# Minibinder substitutions against a Pyricularia RNase III domain-containing protein

The site on this RNase III domain-containing protein from Pyricularia posed a problem of mixed chemistry. Its mostly helical surface combined aliphatic and aromatic side chains with small glycines and several acidic groups, so a partner had to cover nonpolar surface without stranding charges away from water. All structures and binding effects described here came from computation, not experiment.

Target sequence: MSQAIEGIQTKIGHTFGNQRLCDEALTAAGVTLRMSATSQVHHLDGNAALALIGDGILQIGVGLRSRGLGESKGEASDRLKNIVSNKNLASIFDTAQLGPHVIGNPSQWGAISAKTKATVVEALLGAVYVDAGIEAAFAVMRHLQIE

Starting binder sequence: SDKEVKLWKEIIEFVVDNPSAILKIVFHPKNKKALKTFLKVAEEYAKENPNKKIDIIIKELKELLKKGLDEDTKEKILDKANKKLKKVEDDDDD

A script chose substitutions in the 94-residue minibinder. Each variant was built on and compared with the template, meaning the best design up to that point.

## I25V

Binder Ile25, in helix 2, had no assignable contacts because the starting design could not be placed reliably on the target. Shortening it to valine left predicted affinity essentially unchanged. The placement remained uncertain, and the starting design stayed the template.

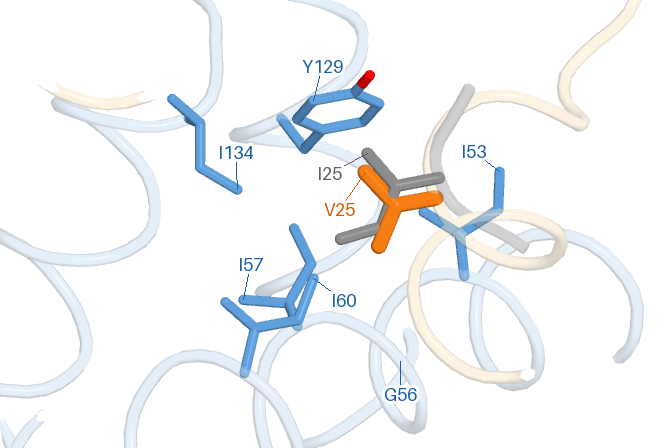
I25V near target Ile53, Ile57, Ile60 and Tyr129, with the old side chain in gray, the new one in orange and target residues in blue. The close-ups each come from a single predicted structure, whose polar contacts are dashed; a bond that most other predictions lack is treated as absent in the text.

## E10R

This substitution reversed the charge of binder Glu10 in helix 1, whose partners were likewise unknown. The variant ranked lower and was dropped. It also lacked a dependable binding geometry, so no contact could explain the decline.

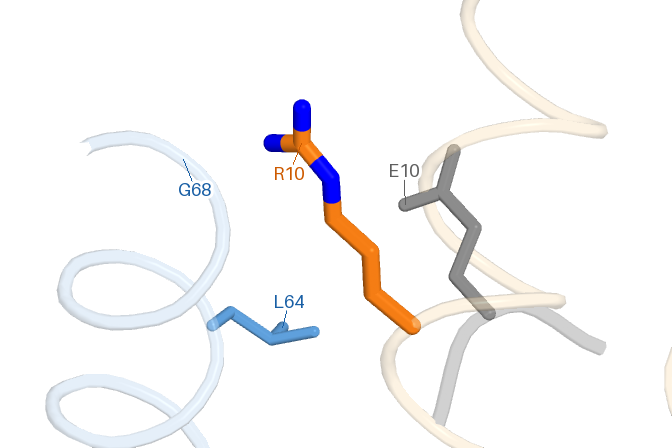
E10R with target Leu64 and Gly68.

## I22L

Binder Ile22 in helix 2, also without established contacts, was replaced by its isomer leucine. Predicted affinity increased greatly, and the variant became the template.

The binder now had a defined position on the target, yet Leu22 only grazed target Ile60, too little to explain the gain. Leucine branches farther from the backbone and suits helices better than isoleucine, so it may have helped helix 2 present its other side chains.

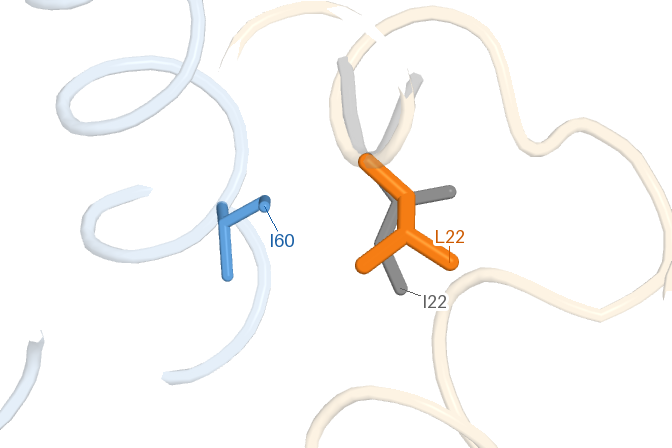
I22L beside target Ile60.

## K9R

Binder Lys9 in helix 1 made no lasting contact with the target. With arginine there, the design was much less likely to bind, by the model, and was discarded.

Arg9 did not engage the target either, but the interface shifted. Binder Trp8 left target Tyr129 and binder Lys30 left target Asp131, while binder Phe14 and His28 gained packing on target Ile60 and Val130, respectively. The effect appeared indirect, and its origin was unclear.

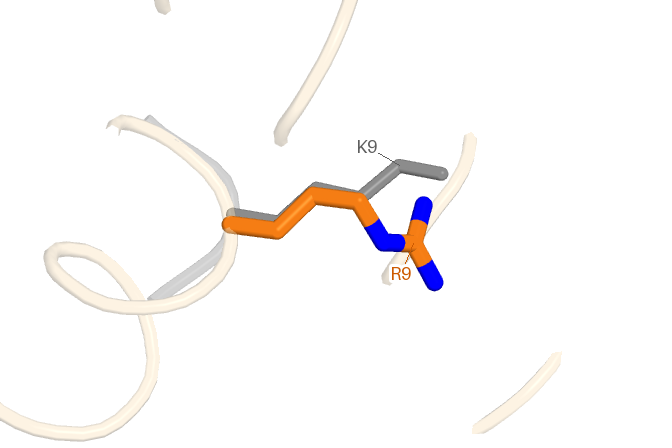
K9R, with no target residue near enough to be drawn.

## H28A + A34D

Binder His28, in the loop after helix 2, rested against target Ile53, whereas binder Ala34 in helix 3 had no persistent target partner. The pair was predicted to impair binding severely and was not kept.

Ala28 still touched target Ile53 and added Tyr129, Asp34 stayed clear of the target, and binder Lys30 lost target Asp131. Removing the imidazole ring or adding a charge may have unsettled the loop, but this variant could not separate the two.

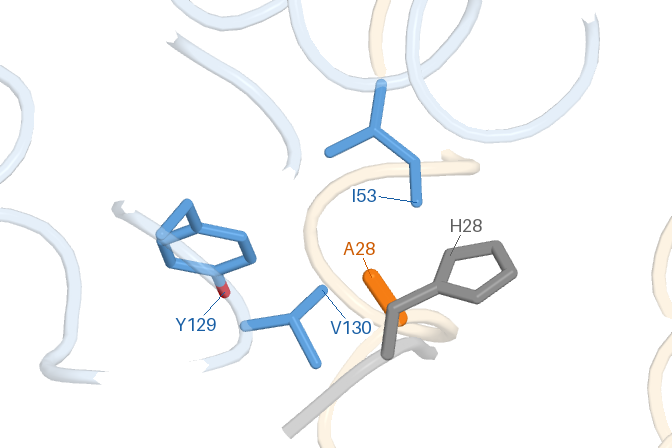
H28A with target Ile53, Tyr129 and Val130.

## I25V + L78R

In the I22L template, binder Ile25 lay against target Ile53, Gly56, Ile57, Ile60 and Tyr129, with a backbone hydrogen bond to Tyr129. Binder Leu78 in helix 5 had no regular target contact. The variant ranked about level with the template, which was retained.

Val25 lost target Ile53 and Ile60 but preserved the rest, including the hydrogen bond, and Arg78 merely brushed target Leu52. A smaller hydrophobic residue seemed tolerable at position 25, although the substitutions could have offset each other.

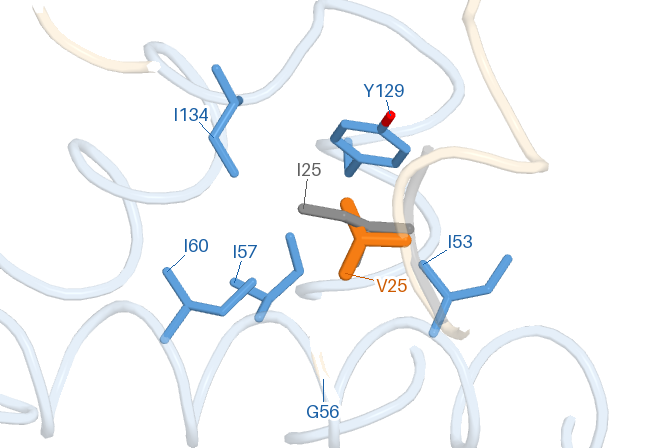
I25V among target Ile53, Gly56, Ile57, Ile60 and Tyr129.

## V5E + K30P

Binder Val5 in helix 1 did not consistently touch the target, while binder Lys30, in the loop after helix 2, lay against target Asp131. The calculation favored this pair, and both substitutions joined I22L in the template.

Pro30 settled against Ala132 and Gly133 of the target loop, and Glu5 found no stable partner. Proline may have stiffened the binder loop and fitted these small residues, while glutamate may have suited an exposed helical position. Neither was tested alone, so the gain belonged to the pair.

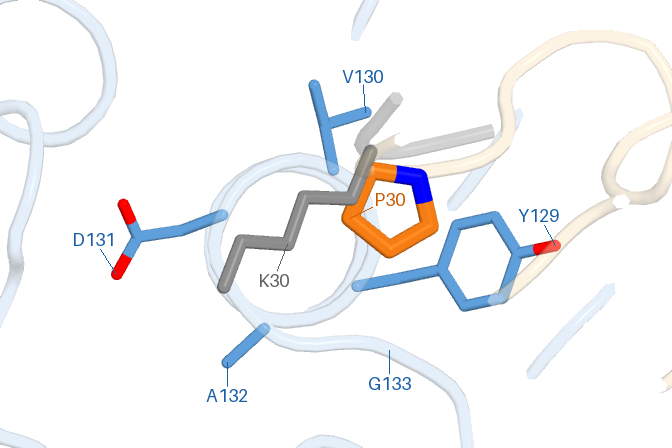
K30P beside the target stretch from Tyr129 to Gly133.

## K3E

Binder Lys3, near the start of helix 1, packed against target Glu135. Reversing its charge made no appreciable difference to predicted binding, and the template stood. Glu3 brought its negative charge close to target Glu135, but water may have screened the repulsion at this edge of the interface.

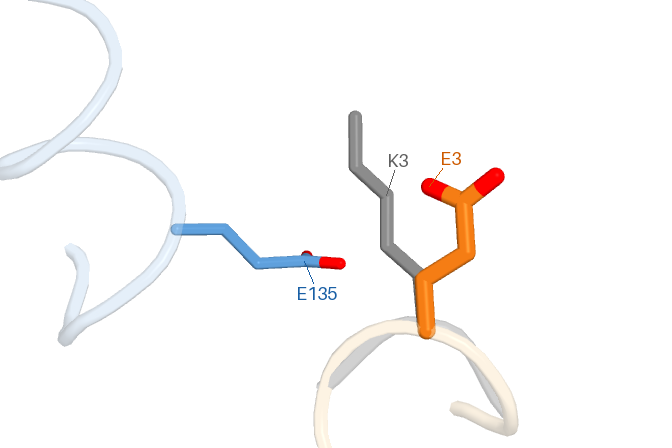
K3E next to target Glu135.

## E4K + H28A

Binder Glu4 in helix 1 shared a backbone hydrogen bond with target Glu135, and binder His28 contacted target Ile53. Predicted affinity fell sharply when both were replaced, so neither change was carried forward.

The model could no longer place the binder with confidence. The substitutions lay at opposite ends of the interface and may have loosened both together, but their separate contributions were unresolved.

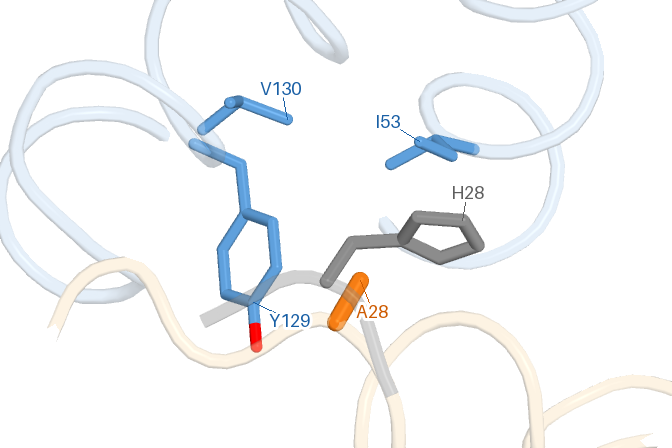
H28A near target Ile53, Tyr129 and Val130.

## L7G

Binder Leu7 in helix 1 packed against target Ile134, Glu135 and Phe138. Glycine at this position was strongly disfavored by the calculation and was rejected.

Gly7 kept only marginal contact with target Glu135. Binder Trp8 also lost target Tyr129, and binder Pro30 lost target Ala132. Deleting the side chain probably uncovered the nonpolar patch at target Ile134 and Phe138, and glycine's flexibility may have weakened the helix as well.

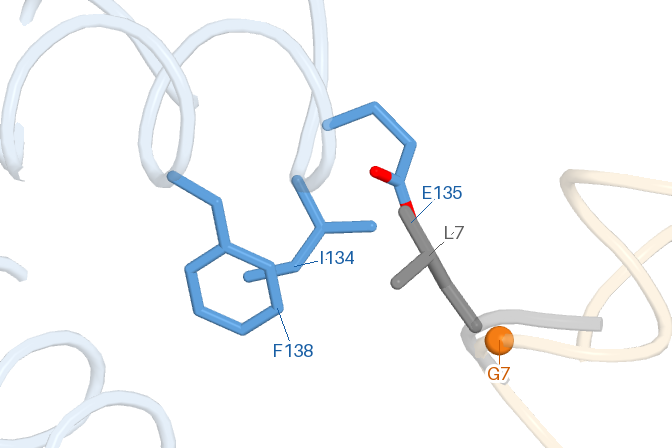
L7G opposite target Ile134, Glu135 and Phe138.

## E4K + I25V

In the template, binder Glu4 had its backbone hydrogen bond with target Glu135. Binder Ile25 touched target Gly56, Ile57, Ile60 and Tyr129 and made a backbone hydrogen bond to the last. This combination ranked far lower and was set aside.

Val25 preserved those interactions, but Lys4 lost the hydrogen bond and scarcely reached target Glu135. Binder Trp8 left target Tyr129, and binder Ile11 left target Ile134 and Phe138. New packing of binder Glu10 on target Leu64 and binder Leu22 on target Ile60 evidently did not compensate.

E4K was the likelier cause, since I25V had been about neutral earlier, though it was not isolated. Lysine near a helix's N-terminus opposes the helix dipole, which might have outweighed any attraction to the acidic target.

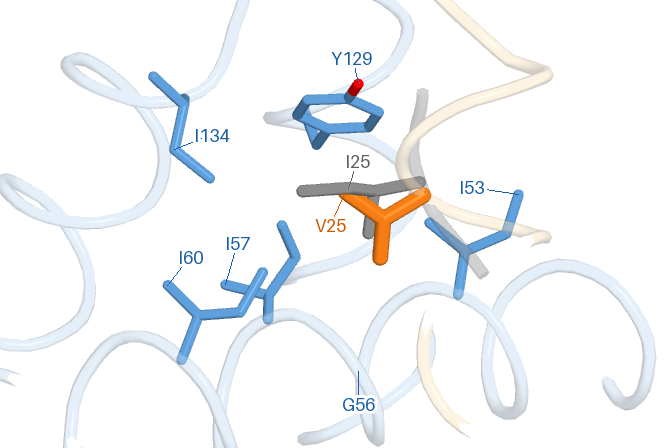
I25V with target Gly56, Ile57, Ile60 and Tyr129.

## I25V + P29A

Binder Ile25, with the same contacts as before, was replaced together with the loop residue Pro29, which only skimmed target Tyr129. Predicted affinity decreased, leaving the template in place.

Val25 lost target Ile57 but kept its hydrogen bond, and Ala29 remained marginal. Binder Trp8 and Lys24 lost packing on target Tyr129 and Gly56, respectively, while binder Phe14 gained target Arg67. A more flexible loop was a plausible cause, although the shorter valine could have contributed.

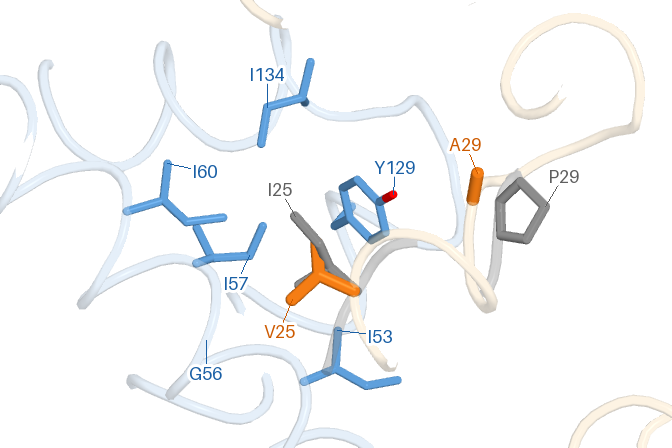
I25V and P29A near target Gly56, Ile57, Ile60 and Tyr129.

## K3E + H28A

This variant changed binder Lys3, which touched target Glu135, and binder His28, which touched target Ile53. It was less likely to bind, by the model, and was not adopted.

Glu3 again sat near the like charge of target Glu135. Ala28 maintained contact with target Ile53, but binder Pro30 came away from target Ala132 and Gly133. Because K3E alone had been about neutral, H28A was the stronger suspect.

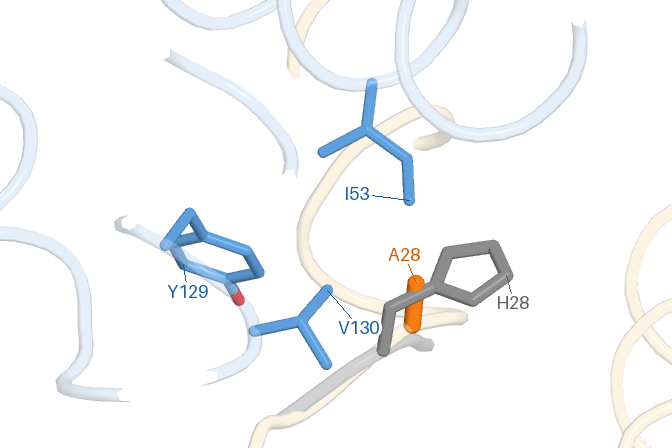
H28A alongside target Ile53, Tyr129 and Val130.

## K84E

Binder Lys84 in helix 5 had no sustained contact with the target. The calculation was essentially indifferent to glutamate there, and the template was unchanged. Glu84 also stayed off the interface, which probably explained why either charge was acceptable.

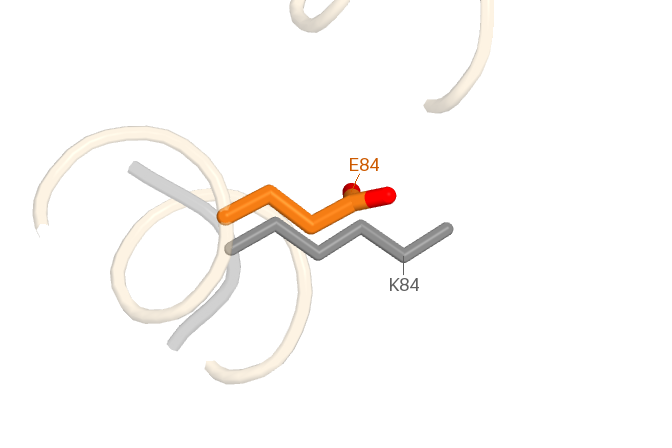
K84E, with no target residue within drawing range.

## W8M + I11W

In helix 1, binder Trp8 packed on target Tyr129 and Ile134, and binder Ile11 on target Ile60, Ile134 and Phe138. Moving the tryptophan one turn along the helix in this way was predicted to impair binding greatly, and the variant was dropped.

Met8 held no target contact, and Trp11 retained only target Ile60. In helix 2, Leu22 gained target Ile60, but Ala21 lost target Gln59 and Ile60, and Lys24 lost its salt bridge to target Asp55. Methionine may have been too slender to replace the indole, or tryptophan too bulky for isoleucine's space, or both.

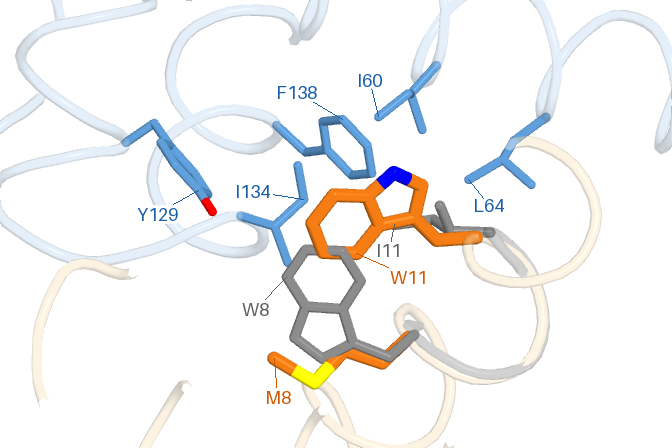
W8M and I11W facing target Ile60, Tyr129, Ile134 and Phe138.

## H28A

Binder His28, packed against target Ile53, was here replaced on its own. The variant ranked lower and was not retained.

Ala28 still reached target Ile53, while binder Pro30 lost target Ala132 and gained Tyr129 and Val130. Histidine may therefore have helped position the loop. This result suggested that H28A could account for the decline with K3E, but for only part of the larger losses with A34D or E4K.

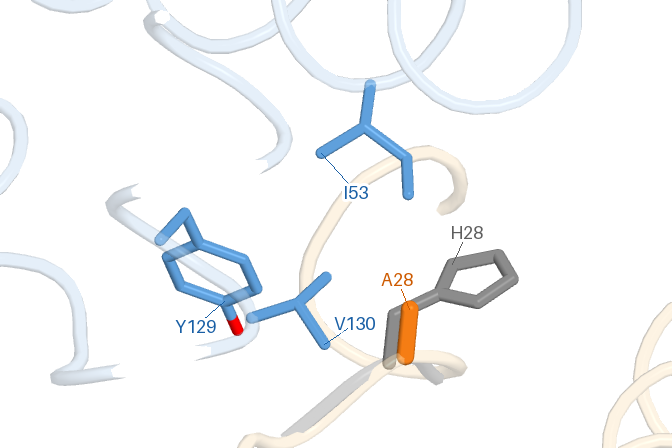
H28A and the neighboring target residues Ile53, Tyr129 and Val130.

## Final design and what the target favored

The best design overall was V5E + I22L + K30P. It ranked far above the starting design and had a confidently predicted interface.

Final binder sequence: SDKEEKLWKEIIEFVVDNPSALLKIVFHPPNKKALKTFLKVAEEYAKENPNKKIDIIIKELKELLKKGLDEDTKEKILDKANKKLKKVEDDDDD

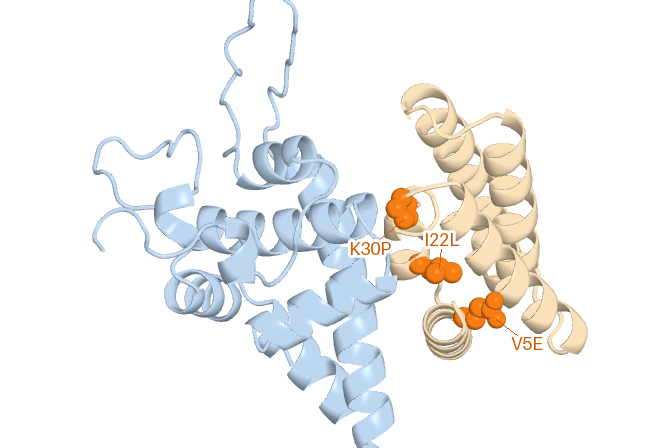
The final complex, with the target in pale blue, the binder in pale orange and side chains that differ from the start as orange spheres.

The predictions favored a fitted hydrophobic face on helix 1, with aliphatic Leu7 and Ile11 over target Ile134 and Phe138, and aromatic Trp8 against target Tyr129 and Ile134. In helix 2, binder Ile25 covered target Gly56, Ile57 and Ile60 and made a backbone hydrogen bond to Tyr129. Valine there was tolerated in some variants but brought no predicted gain. Binder Phe14 on target Gly63 and Leu64, small Ala21 on target Gln59 and Ile60, and the salt bridge from Lys24 to target Asp55 extended the interface, though none of these positions was varied.

Around this core, the calculations preferred leucine at binder position 22, histidine at 28, and Pro30 together with Glu5. Either charge was accepted at positions 3 and 84. The predictions argued against removing the side chains of Leu7 or His28, rearranging the bulk at positions 8 and 11, and introducing arginine at 9 or 10. Lys4, Ala29 and Asp34 were also disfavored, although each was seen only in combination.